Engineer: The target is the DnaD domain protein of Staphylococcus haemolyticus: KSKKNYTRKNNSSINSDSDISKIFQLITKEIEMIQSPLKLQELEDEINLIKDNKLEITKVAIKYCKENNKDINYLIKVLKNWNNQGVDTKEKALAKVTPKKKKSNETDDVFATMKEKLGAN

The starting nanobody, numbered sequentially along its chain, is: EVQLVESGGGLVQAGGSLRLSCAASGSVFLERADGWYRQAPGKQRVVVASILSSGTTIYSNSVKGRFTISRDNAKNTVYLQMNSLKPEDTAVYYCWLLNPRKGEYWGQGTQVTVSS

In silico complex, binder last:
Amino acid sequence: KSKKNYTRKNNSSINSDSDISKIFQLITKEIEMIQSPLKLQELEDEINLIKDNKLEITKVAIKYCKENNKDINYLIKVLKNWNNQGVDTKEKALAKVTPKKKKSNETDDVFATMKEKLGAN
Amino acid sequence: EVQLVESGGGLVQAGGSLRLSCAASGSVFLERADGWYRQAPGKQRVVVASILSSGTTIYSNSVKGRFTISRDNAKNTVYLQMNSLKPEDTAVYYCWLLNPRKGEYWGQGTQVTVSS
């Protein structure tokens, strides 16, 4: 038996096994099989706009969606926002999904407001 | 206008193989995505395989490792090679084509029946 035709075809199968293929495998495994051709194309377009660190950045978004029970629509919105905001490193992506405790806690305004609300209510 | 015609369906014993073809007539679109979905009796349609404009292929968990989608742009045809078929693969299989600018196109379907 021979599987020759597929493996001999072209170098694009190697590129397909790189970041894009891994990303879609992760999406299918962790979130859902995409049922809408339009959303499939929209998602591919947004992923392809990520020129550097494509796999690492997209993994952050996928993990966030899984942990928060978000669907493909949300994932597309996240990637669109990050592309508009210049998120081009894993660190920037992590900052977008990490609670506000990533730096000095300038949430003192929030804590002070919460204390006042608890006292007033 | 684009019309999609599926072929290659039929009756096959479990463990067997079939190759579905989806020939598109009309304008050839270089920027396109293609795919297959199936609908078993009394069930909703579900996508089983997709191939993106980049050539990236995506499979549902139920068919991964058994089905292979491919595209021959010169023949304007998309294929679904189905190996190790199971009775639960019995369904009408529909191909679809998406042109990002012109929209989606669907075929009329081809029956695949897998006997135990």
């Amino acid at each position: 038996k021979s599987k020759k035709n597929y493996t001999r075809k072209n170098n694009s199968s190697i590129n397909s096994d790189s970041d894009i293929s891994k990303i879609f495998q992760l999406i299918t495994k962790e979130i859902e099989m995409i049922q809408s051709p339009l959303k499939l194309q929209e998602l591919e377009d947004e992923i392809n706009l990520i020129k550097d660190n494509k796999l690492e950045i997209t993994k952050v978004a996928i993990k966030y969606c899984k942990e928060n029970n978000k669907d493909i629509n949300y994932l597309i919105k996240v990637l669109k926002n990050w592309n508009n905001q210049g998120v081009d490193t894993k660190e920037k992506a992590l900052a977008k999904v990490t609670p506000k405790k990533k730096k000095s806690n300038e949430t003192d305004d929030v804590f002070a407001t919460m204390k006042e609300k608890l006292g007033a209510n | 206008e684009v019309q999609l015609v599926e072929s290659g369906g039929g009756l096959v014993q479990a463990g067997g193989s079939l190759r579905l073809s989806c020939a598109a007539s009309g304008s050839v679109f270089l920027e396109r995505a293609d795919g297959w979905y199936r609908q078993a009796p009394g069930k909703q349609r579900v996508v089983v395989a997709s191939i993106l404009s980049s050539g990236t292929t995506i499979y549902s968990n139920s068919v991964k490792g058994r089905f292979t989608i491919s595209r021959d742009n010169a023949k304007n045809t998309v294929y679904l090679q189905m190996n190790s078929l199971k009775p639960e693969d019995t369904a009408v299989y529909y191909c679809w084509l998406l042109n990002p600018r012109k929209g989606e196109y669907w075929g009329q379907g081809t029956q695949v029946t897998v006997s135990s």

Where does it sit?

Analyst: On a largely helical surface. The binder's CDR2 covers target S21, F24, M33, L40 and E44, its CDR3 covers P37, L38 and Q41, and its framework V47 meets Q35 in a target loop. All structures and outcomes here are model predictions, not experimental results.

Engineer: Is the I58→N, W96→V variant better, worse or the same for binding, compared with the start?

Analyst: Predicted worse. Binder I58 in CDR2 lies against target F24 and M33, and W96 in CDR3 against target P37. The variant has no reliable pose. A polar amide and a small valine plausibly cover these hydrophobic surfaces poorly.

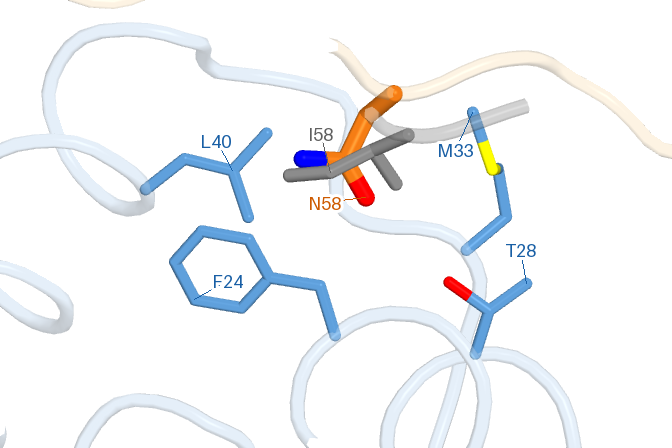
I58→N near target F24, M33 and L40, with the old side chain gray, the new one orange and target residues blue. Each close-up shows one of several predicted models, with close polar atoms joined by dashes; the text goes by what most predictions agree on, which may be fewer bonds.

Engineer: Are L52→A and T56→L likely to strengthen binding?

Analyst: No, they probably weaken it greatly. In CDR2, L52 spans target F24, L40 and E44, while T56 touches target S21. The model cannot place this variant confidently. Alanine could leave a hollow, though leucine at 56 may also contribute.

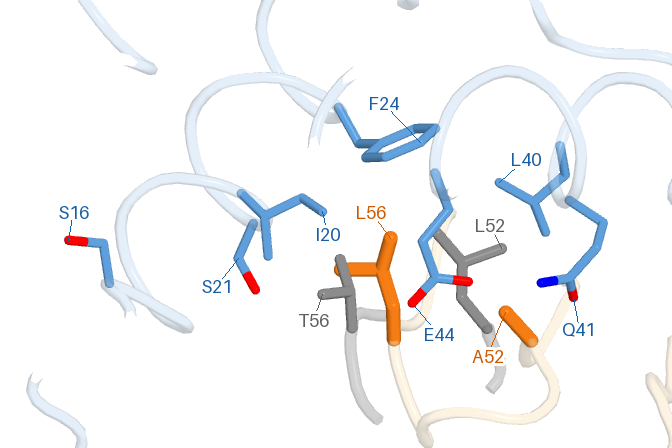
L52→A and T56→L near target S21, F24, L40 and E44.

Engineer: Would S54→T with Y59→Q outcompete the starting design?

Analyst: Plausibly not; they look evenly matched. Threonine preserves this CDR2 position's hydroxyl and its hydrogen bond to target E44. Residue 59 only grazes target T28 and M33 either way. The start remains the best design so far.

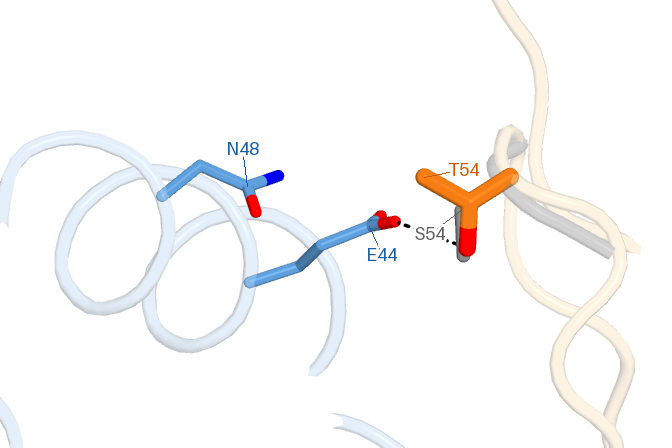
S54→T near target E44 and N48, with the old binder overlaid on the new pose.

Engineer: Estimate whether A33→L with K102→R improves, impairs or maintains binding.

Analyst: Likely improves it greatly, so both mutations carry forward. Binder A33 in CDR1 scarcely reaches target Q41, whereas leucine nestles against L40 and Q41. Binder S54 also gains a backbone hydrogen bond to target E44. Neither residue at CDR3 position 102 makes steady contact, so added hydrophobic burial at 33 is the likelier cause, though it isn't isolated.

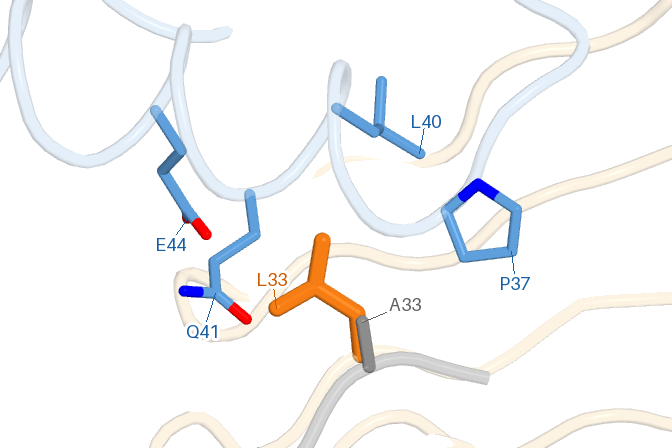
A33→L among target P37, L40, Q41 and E44.

Engineer: Consider S53→I with Y59→I. Does that raise, lower or preserve binding?

Analyst: Preserves it, in the prediction. CDR2 residue 53 goes from brushing target E44 to bonding it through the backbone, and binder T56 picks up target I20. Residue 59 stays peripheral. The added contacts bring no clear advantage, and neither mutation is kept.

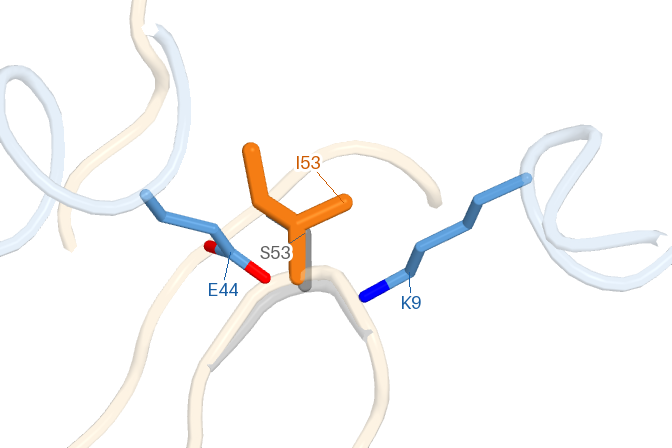
S53→I near target K9 and E44, with the old binder overlaid on the new pose.

Engineer: Gain, loss or no change from L52→F and S54→G?

Analyst: A large predicted loss. Phenylalanine meets the same target F24, L40 and E44 as leucine, but glycine loses its hold on E44, and binder P100 leaves target Q41. New contacts with target P37 and I20 don't compensate. The ring may fit awkwardly, or glycine may loosen CDR2.

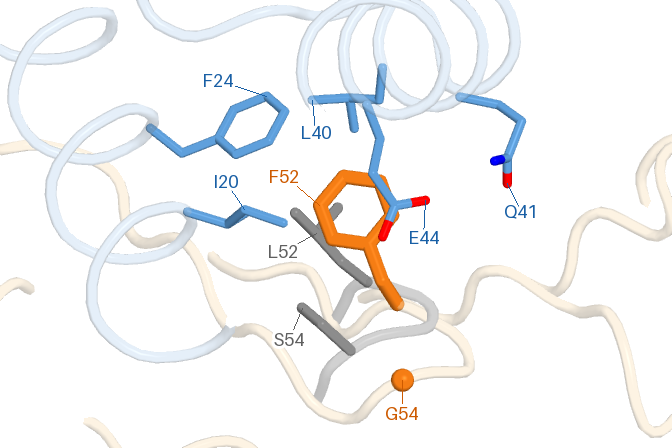
L52→F and S54→G near target F24, L40, Q41 and E44.

Engineer: How does L52→Y with L98→N compare with the best design so far?

Analyst: Far worse by prediction, with no dependable pose. Tyrosine brings bulk and a hydroxyl to leucine's place against target F24 and L40. Asparagine puts a polar group where CDR3's L98 covers target P37, L38 and Q41. Either could disrupt hydrophobic packing.

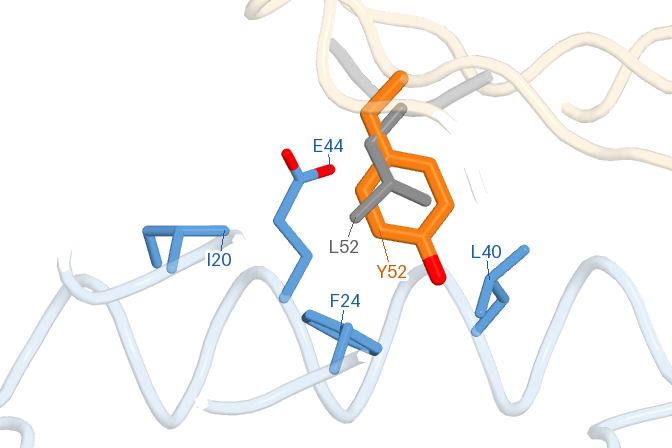
L52→Y near target F24, L40 and E44, with the variant overlaid on the earlier pose.

Engineer: Are S53→T and I58→L likely to strengthen binding?

Analyst: Yes, likely, and this becomes the best design so far. Where S53 hardly meets target E44, threonine hydrogen-bonds to it through both backbone and side chain. Leucine at 58 keeps target F24 and M33. The earlier I53 made only the backbone bond, so a hydroxyl facing the carboxylate may matter, but leucine could also fit better.

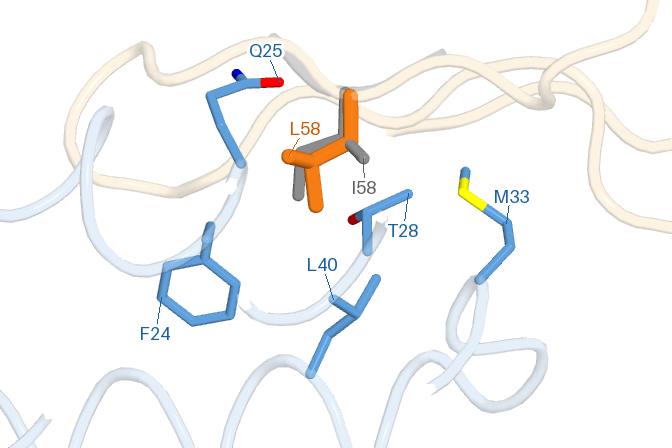
I58→L near target F24, Q25, T28 and M33.

Engineer: Would S54→R with L98→V outcompete that design?

Analyst: Yes, plausibly it would, and both mutations carry forward. Arginine gives up serine's bonds to target E44 and forms a salt bridge with target D17. Valine retains target P37 and Q41 but releases L38, which binder E104 takes up in place of P37. Binder L58 adds target Q25. The charge pairing is an appealing explanation, though valine may share the credit.

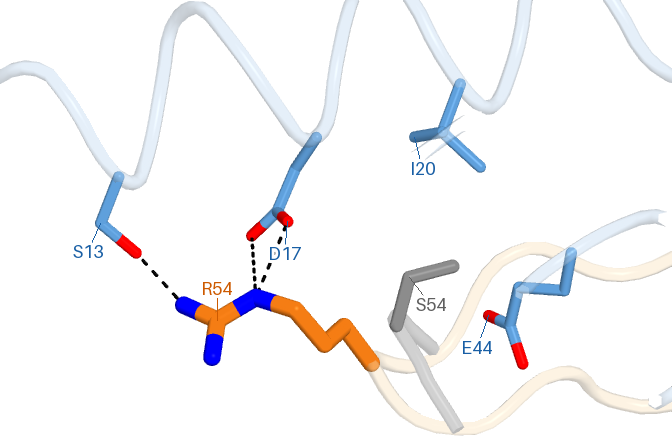
S54→R near target S13, D17, I20 and E44.

Engineer: Do T57→G and Y59→W improve, impair or maintain binding?

Analyst: They likely impair it. In CDR2, T57's backbone hydrogen bond to target Q25 disappears, and tryptophan still only skims target T28 and M33. Binder L58 loses target M33, and W96 loses target L40. Since earlier changes at 59 were tolerated, glycine's flexibility is the stronger suspect.

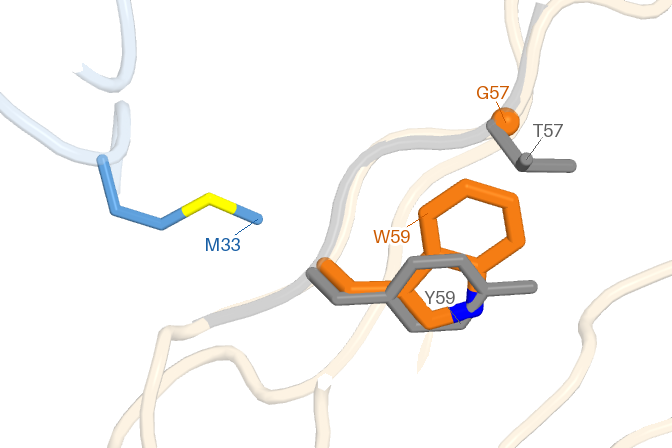
T57→G and Y59→W near target M33.

Engineer: Consider S50→K with P100→F. Is binding raised, lowered or preserved?

Analyst: Lowered sharply, the model suggests. CDR2's S50 lightly touches target M33 and L40; lysine only brushes L40. In CDR3, phenylalanine extends proline's contact with target Q41 to P37 and L38. But the pose shifts, and binder V47 loses target Q35. The larger side chains may push the binder out of place.

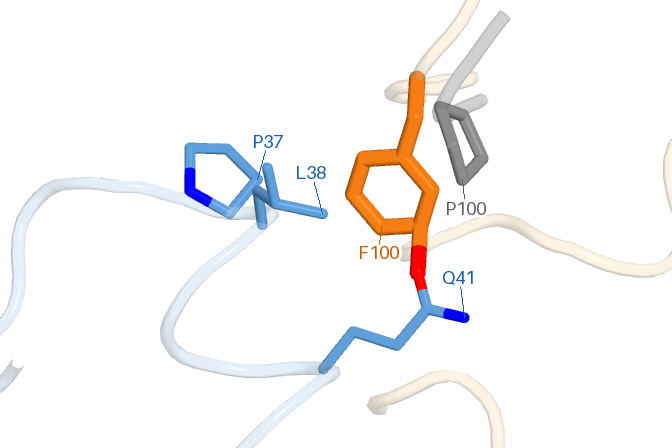
P100→F near target P37, L38 and Q41, with the old binder overlaid on the new pose.

Engineer: Gain, loss or no change from S50→T and L58→W?

Analyst: A large computed loss, with a shifted pose. Threonine now meets target P37, and tryptophan trades leucine's target F24, Q25 and M33 for L40. Backbone bonds from binder V47 to target Q35 and binder T53 to target E44 vanish. The extra bulk probably doesn't fit the original arrangement.

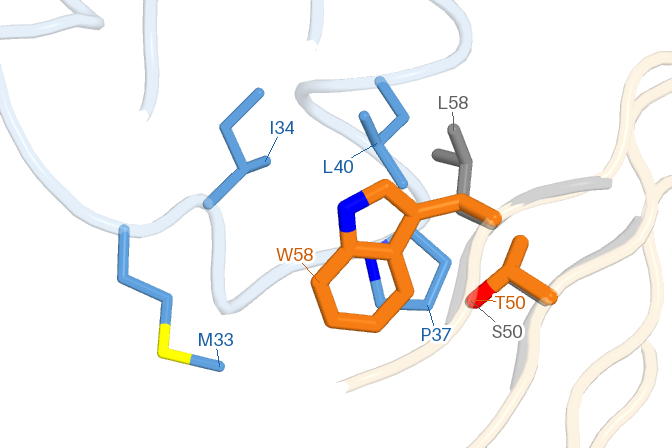
S50→T and L58→W near target M33, P37 and L40, with the old binder overlaid on the new pose.

Engineer: Is L58→Y with P100→S better, worse or the same?

Analyst: Predicted far worse. Tyrosine keeps target F24 and M33, adds I34 and L40, and hydrogen-bonds to T28 and the I34 backbone. Yet binder R54 loses its salt bridge, binder T57 loses target Q25, and serine hardly reaches target Q41. Tyrosine may displace its CDR2 neighbours, while losing proline may relax CDR3.

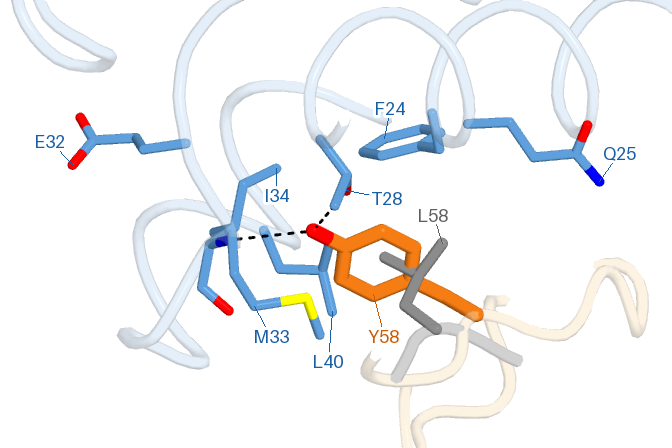
L58→Y near target F24, T28, M33 and I34.

Engineer: Are L52→Y and W96→F likely to strengthen binding?

Analyst: No, they probably weaken it greatly, and no convincing pose emerges. Binder L52 covers target F24 and L40, and W96 covers target P37 and L40. Enlarging one and shrinking the other may spoil the fit around L40 from both sides.

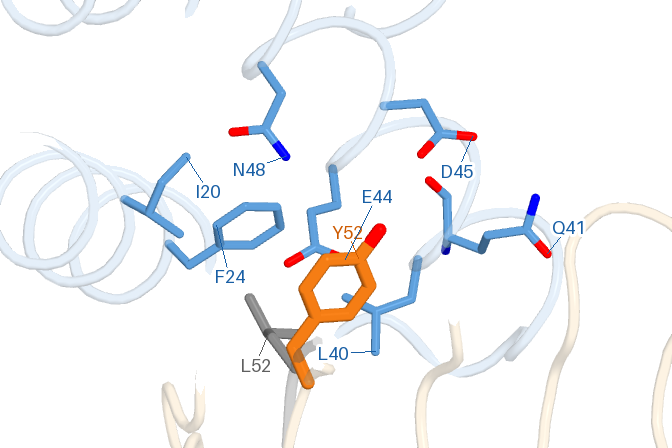
L52→Y near target F24, L40 and E44, with the variant overlaid on the earlier pose.

Engineer: Would R54→F with L58→I outcompete the best design so far?

Analyst: No, plausibly it would lose. Phenylalanine cannot form the salt bridge and only grazes target D17, E44 and N48. Isoleucine keeps target F24 and M33 but swaps Q25 for T28. An uncharged ring seems poorly suited to this acidic patch, though reverting 58 may cost something too.

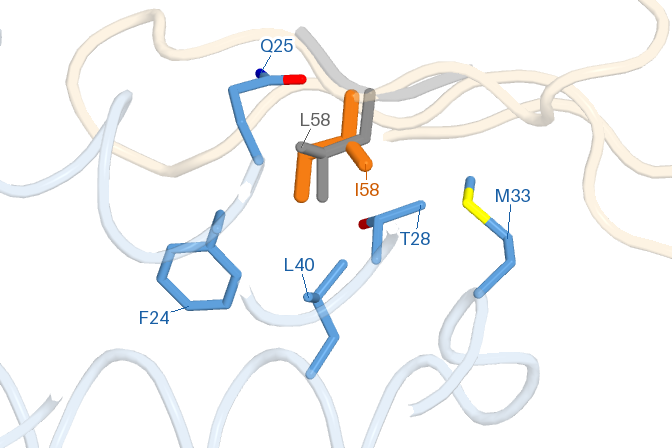
L58→I near target F24, Q25, T28 and M33.

Engineer: Estimate the effect of L33→Y with L52→F on binding.

Analyst: They likely impair it severely. Tyrosine keeps target L40 and Q41 and hydrogen-bonds to E44, while phenylalanine adds target I20 and E44 to F24 and L40. However, binder T53 loses its bonds to target E44, and V98 loses target Q41. The rings plausibly crowd out established interactions.

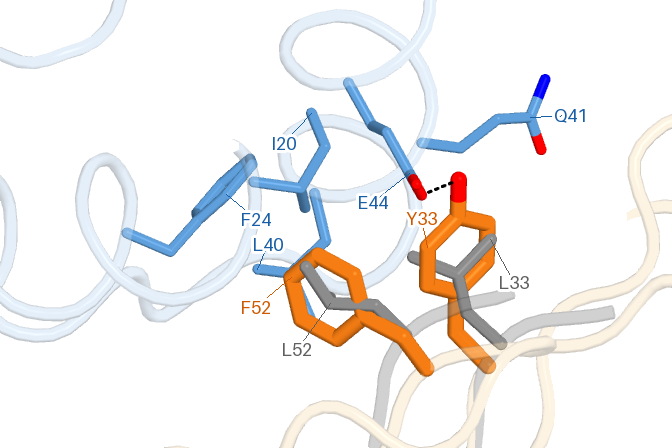
L33→Y and L52→F near target F24, L40, Q41 and E44.

Engineer: Do S50→T and T56→D raise, lower or preserve binding?

Analyst: They are expected to lower it greatly. Threonine only brushes target L40, and aspartate adds target I20 to S21. The pose moves: binder L52 loses target L40, and T57 and L58 lose target Q25. A carboxylate beside hydrophobic I20 may be unfavorable, but every variant altering S50 shifts the pose.

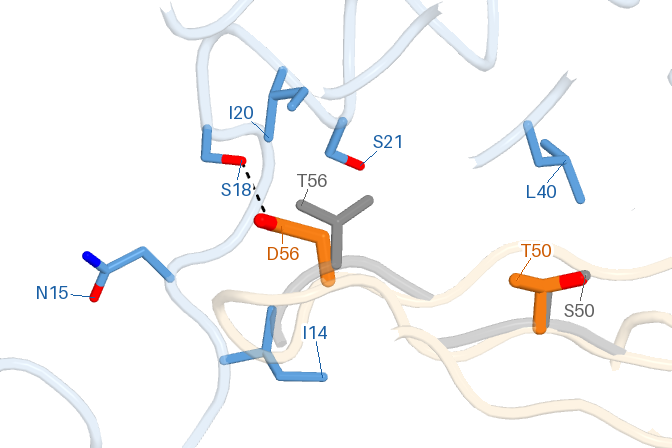
S50→T and T56→D near target I20, S21 and L40, with the old binder overlaid on the new pose.

Engineer: Gain, loss or no change from T56→R and P100→Y?

Analyst: A large predicted loss. Compact residues against target S21 and Q41, respectively, give way to much bigger ones. Crowding is possible, but without a trustworthy pose the contacts can't explain the result.

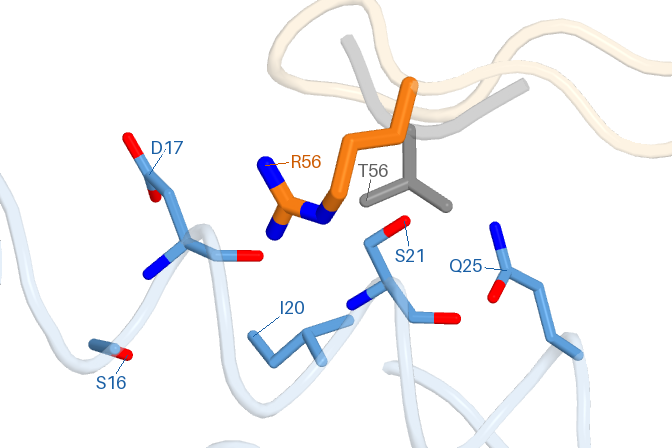
T56→R near target D17, I20, S21 and Q25.

Engineer: Which design is best overall?

Analyst: The one carrying A33→L, S53→T, S54→R, I58→L, L98→V and K102→R. It has a confidently modelled interface and is predicted to bind far better than the start. Its sequence is: EVQLVESGGGLVQAGGSLRLSCAASGSVFLERLDGWYRQAPGKQRVVVASILTRGTTLYSNSVKGRFTISRDNAKNTVYLQMNSLKPEDTAVYYCWLVNPRRGEYWGQGTQVTVSS

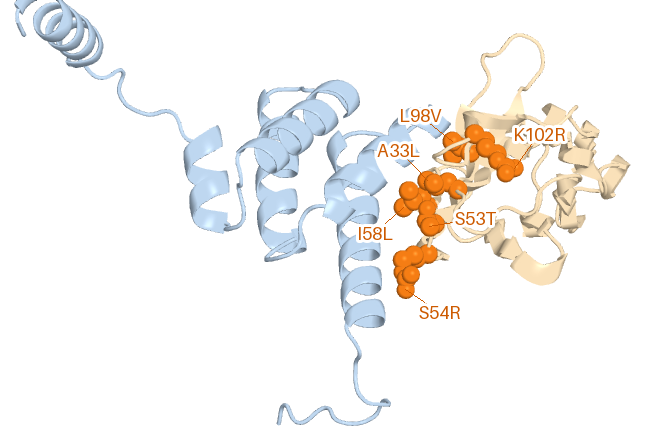
The whole final complex, with the target pale blue, the binder pale orange and side chains that differ from the start as orange spheres.

Engineer: What does this target want from a binder?

Analyst: The predictions favor leucines at binder 33, 52 and 58 over the target's F24, M33 and L40, with binder W96, V98 and P100 along target P37, L40 and Q41. Around that hydrophobic center, they favor threonine at 53 bonding target E44, arginine at 54 pairing with target D17, and compact threonines at 56 and 57 beside target S21 and Q25. Framework Y37 and V47 hold target Q35, while binder 59 and 102 make little contact.

They disfavor aromatic rings at binder 33, 52 and 58, glycine at 54 or 57, larger residues at 50 or 56, and replacing W96 or P100. Mutations come in pairs, so individual blame remains an inference. Still, extra contacts from a bulky side chain repeatedly accompany lost bonds nearby, so the predictions favor a close fit that leaves those bonds intact.